The target is the DUF3658 domain-containing protein from Bradyrhizobium.

Target sequence: MQLPASTTEKQLDEIIFSVMKPTWRKTAMMVTYVLDRCKELGLQIEGEVIAARLKVLSDSDRIEGIGDLRSWFHSEVRLKD

Starting minibinder sequence: SRKERIKELIEKLKKLRDKAEKEGLTDEDKKEAKTLIKDLLDAADIEPSFQKAILREFIKAVQKGPKEVAKFLDKLFDFVDERMKNQ

Every structure and binding change we discuss is a computational prediction, not an experimental observation.

## Mutant 1

We begin with Phe79Asn in the binder, and this mutant is expected to be a far weaker binder than the starting design, our parent sequence. Phe79 sits on helix 4 and lies against the target's Ala28, Met29, Thr32 and Phe73. With asparagine there, the model cannot place the binder reliably. A small polar amide is probably a poor substitute for a broad ring on this largely nonpolar patch.

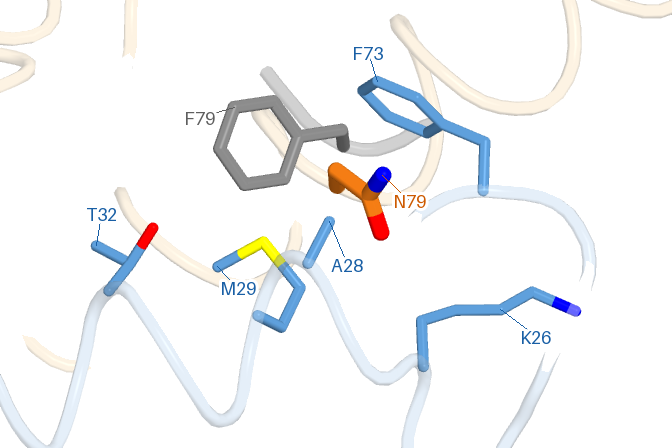
Phe79Asn beside target Ala28, Met29, Thr32 and Phe73, with the old side chain in gray, the new one in orange and target residues in blue. Each close-up shows one of several predicted models, with close polar atoms joined by dashes; the text follows the consensus of the predictions, so the two can differ.

## Mutant 2

Next comes Phe72Leu, which ranks worse than the parent sequence. The binder's Phe72, also on helix 4, rests against target Phe73. Leucine is still hydrophobic, so the cost may come from giving up a contact between two rings, though the mutant complex is too uncertain to confirm that.

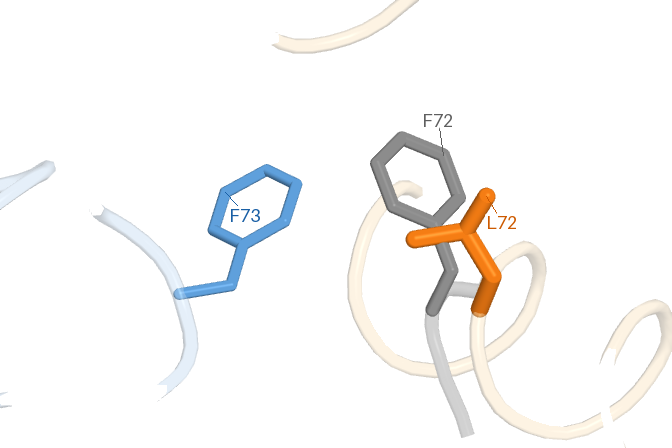
The binder's Phe72Leu mutation next to target Phe73.

## Mutant 3

The calculation disfavors the pair Phe50Leu and Arg56Leu, both on binder helix 3. Phe50 reaches the target's Ala28, Val31, Leu35 and Trp72, whereas its replacement meets Thr32 and Trp72. Arg56 forms a salt bridge with target Glu48, while leucine there finds no lasting partner.

Elsewhere, binder Lys75 gains a hydrogen bond to target His74, and binder Phe79 loses touch with target Thr32. Both the altered packing and the lost charge pair could matter, and we cannot separate them.

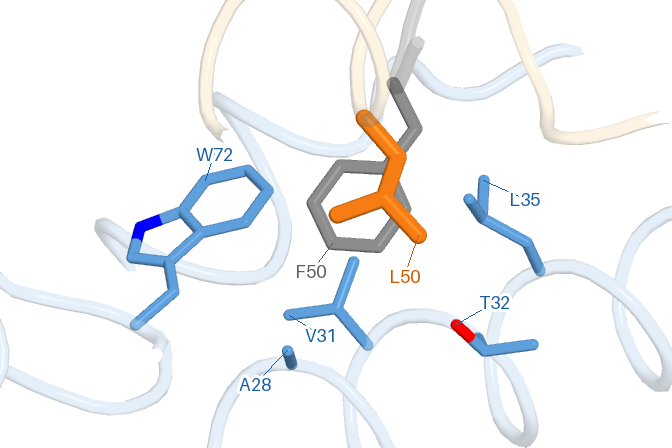
Phe50Leu among target Ala28, Val31, Thr32, Leu35 and Trp72.

## Mutant 4

Combining Lys75Phe with Phe79Leu on helix 4 is expected to give a weaker binder. In the parent sequence, Lys75 lies against target Phe73 and His74, close to the like charge of target Lys26. Phenylalanine removes that charge, while leucine at 79 shrinks the side chain covering the patch around target Met29. No dependable complex emerges, so the contribution of each mutation stays open.

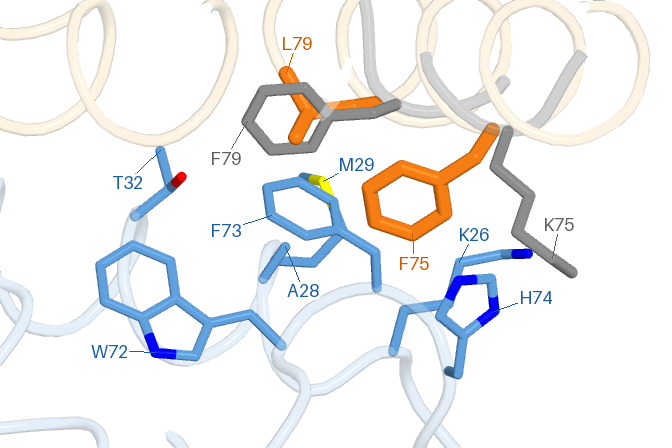
Lys75Phe and Phe79Leu with target residues including Lys26, Met29, Phe73 and His74.

## Mutant 5

Phe72Ile ranks worse than the parent sequence. The binder ring that meets target Phe73 gives way to a branched aliphatic side chain, and the binding arrangement becomes uncertain. Taken with the leucine result, this suggests that hydrophobicity alone is not enough at position 72.

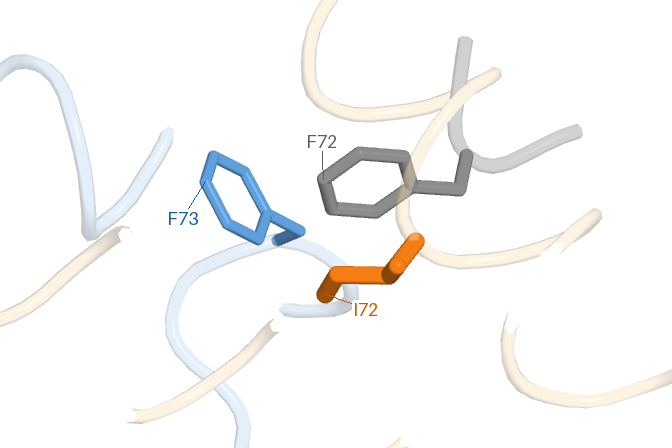
Phe72Ile in the binder, alongside target Phe73.

## Mutant 6

Now take Glu47Asp with Phe79Ala, a combination the calculation strongly disfavors. Glu47, in a binder loop, only grazes target Leu35, whereas binder Phe79 covers a broad patch that alanine's methyl group could hardly fill. The missing ring is the natural suspect, but with two mutations and no trustworthy complex, that remains an inference.

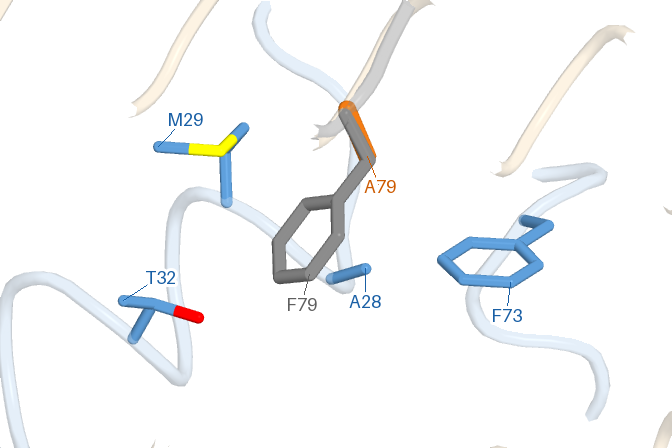
Phe79Ala, with the mutant overlaid on the parent's pose, near target Ala28, Met29, Thr32 and Phe73.

## Mutant 7

With Gly65Asn and Arg83Lys, the design ranks far worse. Gly65 lies in a binder loop and has no regular contact with the target. Arg83, on binder helix 4, leans on target Thr32 and forms a salt bridge with target Asp36. The mutant's contacts cannot be read with confidence. Lysine keeps the charge but has less reach, and the loop may need glycine's flexibility, so either mutation could contribute.

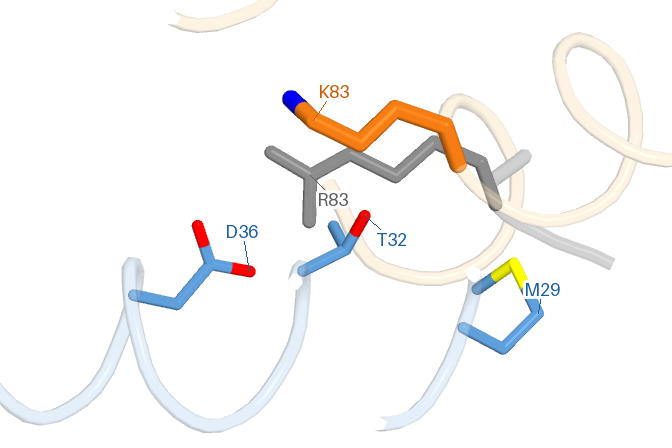
Arg83Lys facing target Met29, Thr32 and Asp36.

## Mutant 8

Arg83Tyr on its own is expected to make a much weaker binder. Tyrosine offers bulk and a hydroxyl group, but no positive charge to pair with target Asp36. The model settles on no clear arrangement, so the lost salt bridge is a plausible explanation, as is a poor fit for the rigid ring.

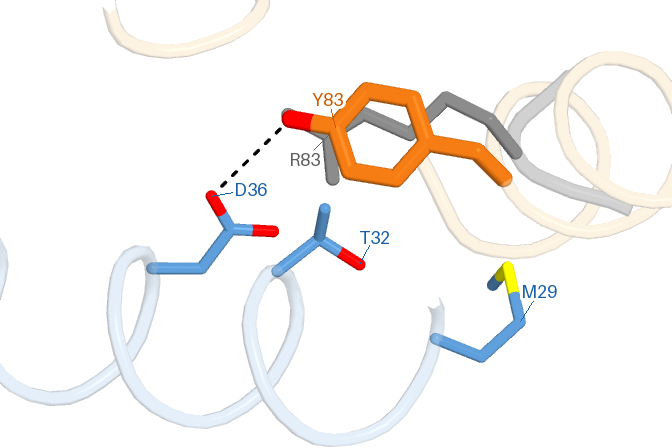
Arg83Tyr with the target's Met29, Thr32 and Asp36.

## Mutant 9

Asn86Leu, near the end of binder helix 4, is disfavored by the calculation. Asn86 both touches target Tyr33 and hydrogen-bonds to it. A leucine side chain cannot make that bond, which may explain the result, although where this mutant sits on the target is unclear.

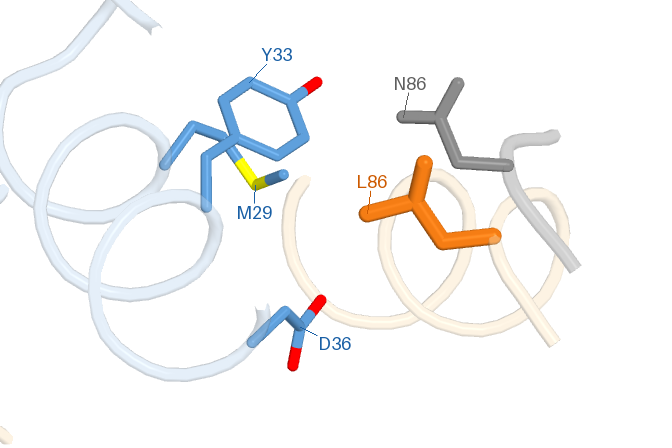
Asn86Leu near target Met29, Tyr33 and Asp36.

## Mutant 10

We return to binder position 79 with Phe79Met, and it ranks worse than the parent sequence. Again we have no reliable view of the new contacts. The penalty is milder than with asparagine, which would fit a flexible, nonpolar side chain partly standing in for the ring against target Ala28, Met29, Thr32 and Phe73.

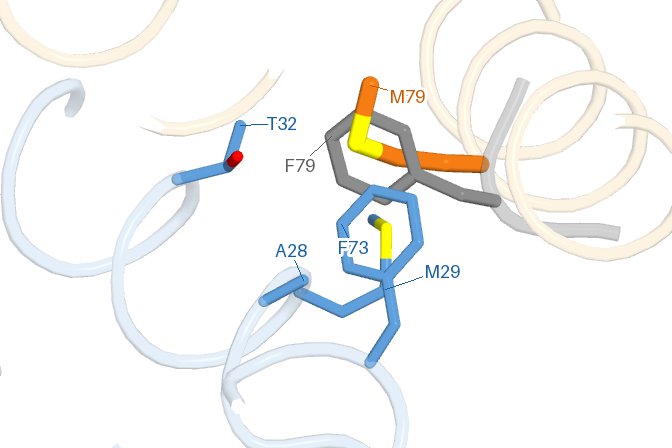
Phe79Met beside target Ala28, Met29, Thr32 and Phe73.

## Mutant 11

The mutant carrying Phe72Trp and Arg83Lys is expected to be a weaker binder. One mutation enlarges the ring that meets target Phe73, and the other shortens the partner of target Asp36. The predicted complex is uncertain, and because the mutations come together, we cannot judge tryptophan by itself. The starting design remains the parent sequence.

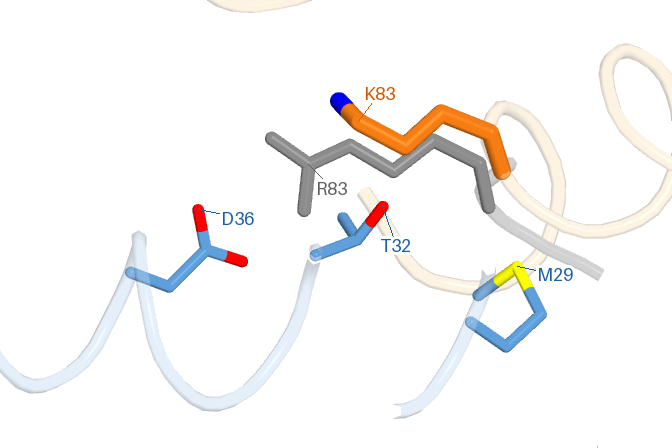
The Arg83Lys mutation of this pair, with target Met29, Thr32 and Asp36.

## Mutant 12

Asp78Glu, on binder helix 4, ranks better and becomes the new parent sequence. Asp78 has no consistent target contact, while glutamate, one carbon longer, just brushes target Lys26. Binder Glu57 also comes to rest on target Trp72, and binder Glu82 loses its hydrogen bond to target Tyr33. Bringing a negative charge toward the lysine may help, but so light a contact is only a partial explanation.

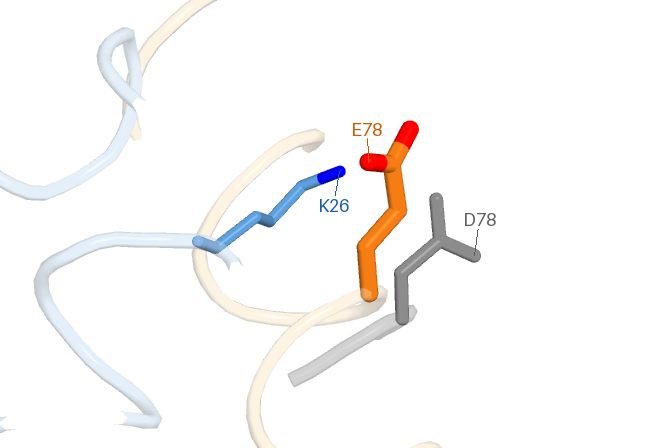
Asp78Glu in the binder and Lys26 in the target.

## Mutant 13

On this new background, Phe79Leu is strongly disfavored. The parent's ring contacts target Ala28, Met29 and Phe73, and with leucine the model finds no convincing placement. This time the mutation stands alone, so we can infer that the patch prefers a large, flat side chain to a smaller, branched one.

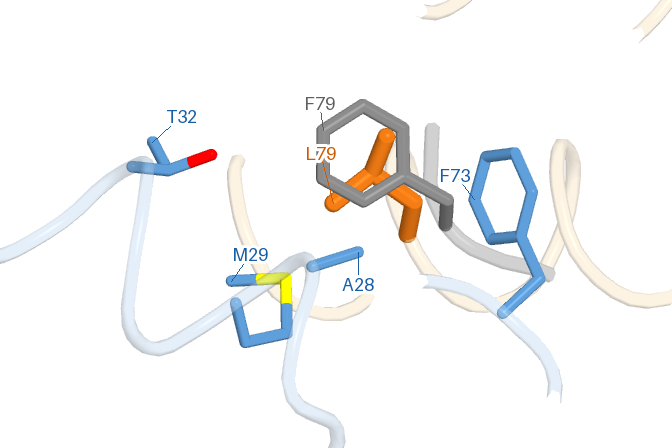
Phe79Leu against target Ala28, Met29, Thr32 and Phe73.

## Mutant 14

Two charge reversals, Lys31Glu and Arg56Glu, give what is expected to be a far weaker binder. Position 31, on binder helix 2, has no stable target contact before or after. At binder position 56, the salt bridge to target Glu48 turns into two negative charges close together. Binder Ala53 also loses contact with that glutamate, as does binder Glu57 with target Trp72. Repulsion is the likely cause, although an effect of Lys31Glu cannot be excluded.

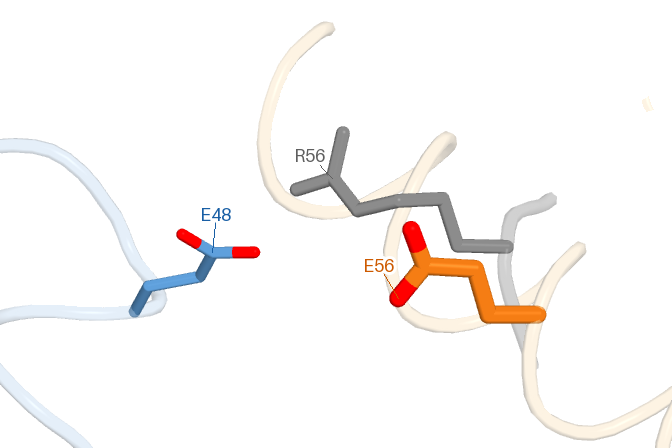
Arg56Glu opposite target Glu48.

## Mutant 15

Lys75Gly is expected to give a far stronger binder, and we carry it forward with Glu78. The helix 4 lysine lies against target Phe73 and His74, which glycine hardly reaches. Yet binder Lys71 now settles against target His74 and makes a backbone hydrogen bond with it, and binder Phe50 gains contact with target Gly47.

Glycine usually destabilizes a helix, so why might it help here? Removing the long side chain may let the neighboring surfaces fit more closely. It also removes a positive charge that lies near target Lys26 in the starting design.

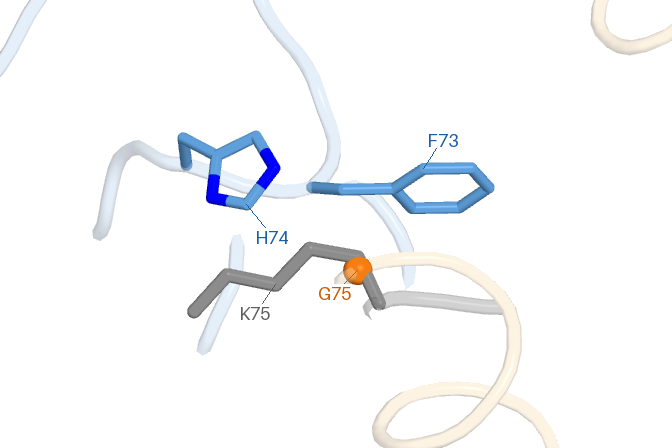
Lys75Gly beside target Phe73 and His74.

## Mutant 16

The calculation favors Ile54Leu together with Glu78Val, and both join the parent sequence. On binder helix 3, Ile54 contacts target Phe73, whereas leucine reaches both Trp72 and Phe73. Binder Glu78, which by now forms a salt bridge with target Lys26, becomes a valine with no persistent target contact. Broader packing on the two rings may outweigh the lost bridge, but neither mutation is tested alone.

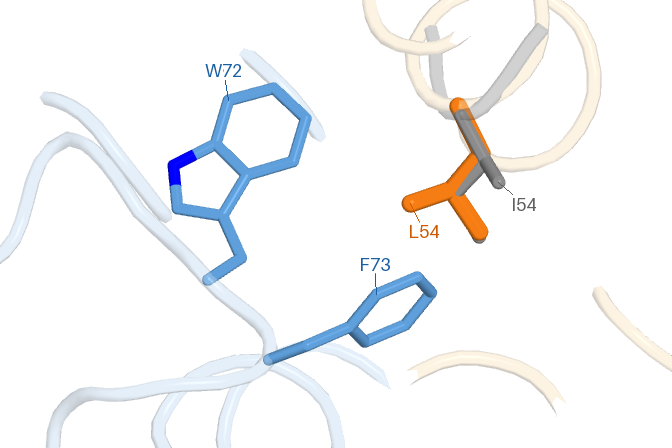
Ile54Leu next to target Trp72 and Phe73.

## Mutant 17

Ile46Leu with Phe72Asn ranks worse, so the parent sequence stays. In a binder loop, Ile46 skims target Thr32, and leucine loses even that. Binder Phe72 sits against target Phe73, while asparagine only brushes that ring and target His74. Reduced aromatic packing would agree with the earlier single mutations at 72, though the loop mutation may contribute.

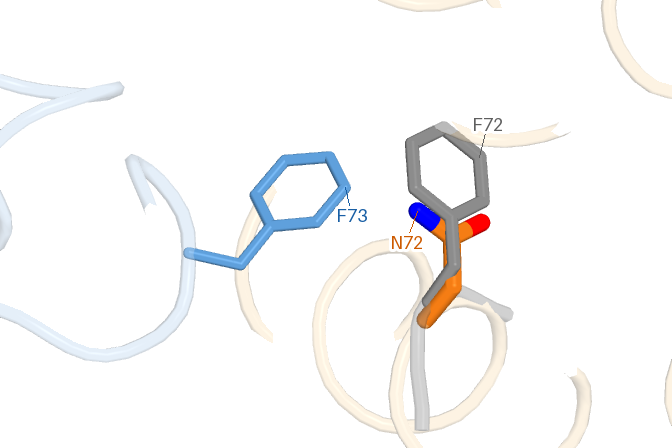
The binder's Phe72Asn mutation near target Phe73.

## Mutant 18

Arg83Lys, now by itself, is expected to yield a weaker binder and is not kept. Lysine preserves the contact with target Thr32 but loses the salt bridge to target Asp36. Positive charge alone seems insufficient, and arginine's reach and forked guanidinium group probably suit this aspartate better.

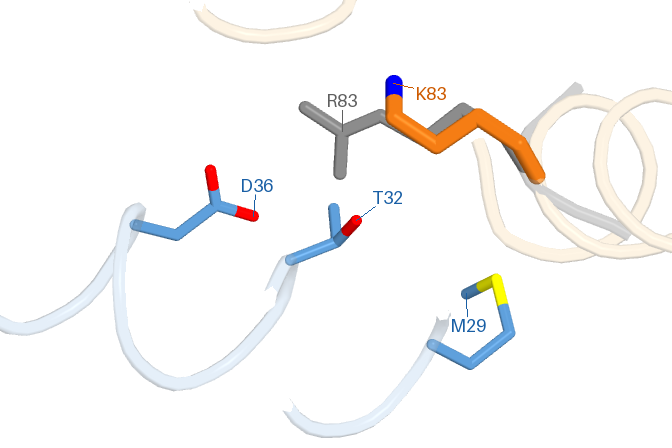
Arg83Lys alone, shown with target Met29, Thr32 and Asp36.

## What this target wants

The best design overall is mutant 16, which differs from the start by Ile54Leu, Lys75Gly and Asp78Val, the last by way of glutamate. It ranks far better than the starting design, and its interface is predicted with confidence.

Final sequence: SRKERIKELIEKLKKLRDKAEKEGLTDEDKKEAKTLIKDLLDAADIEPSFQKALLREFIKAVQKGPKEVAKFLDGLFVFVDERMKNQ

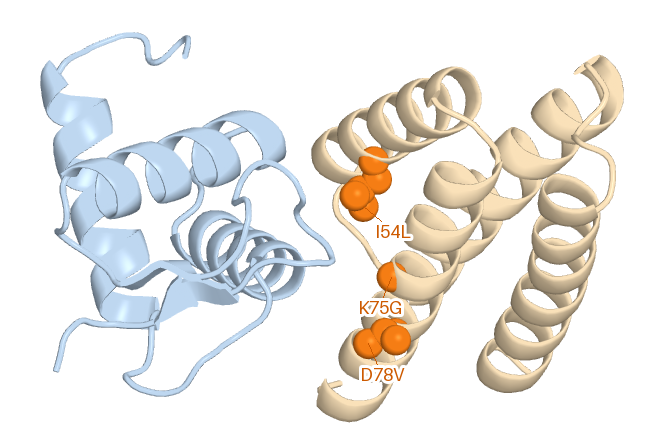
The whole final complex, with the target in pale blue, the binder in pale orange and the side chains that differ from the start as orange spheres.

The predictions favor a hydrophobic center built from binder helices 3 and 4. Phe79 covers target Ala28, Met29, Thr32 and Phe73, while binder Phe50 meets target Ala28, Val31, Leu35, Gly47 and Trp72. The binder's Leu54, Phe72 and Leu76 gather around target Phe73, with Leu54 also reaching target Trp72. The case for phenylalanine is clearest at binder positions 72 and 79, where even nonpolar single replacements rank worse.

Around that center, the calculation favors well-matched polar partners: binder Arg83 for target Asp36, binder Asn86 for target Tyr33 and, judging only from paired mutations, binder Arg56 for target Glu48. At binder position 75 it much prefers glycine to lysine, while the salt bridge from position 78 appears dispensable.

For predicted binding, then, avoid trading the central rings for smaller or polar side chains, placing a negative charge opposite target Glu48, or assuming that lysine can stand in for the binder's Arg83.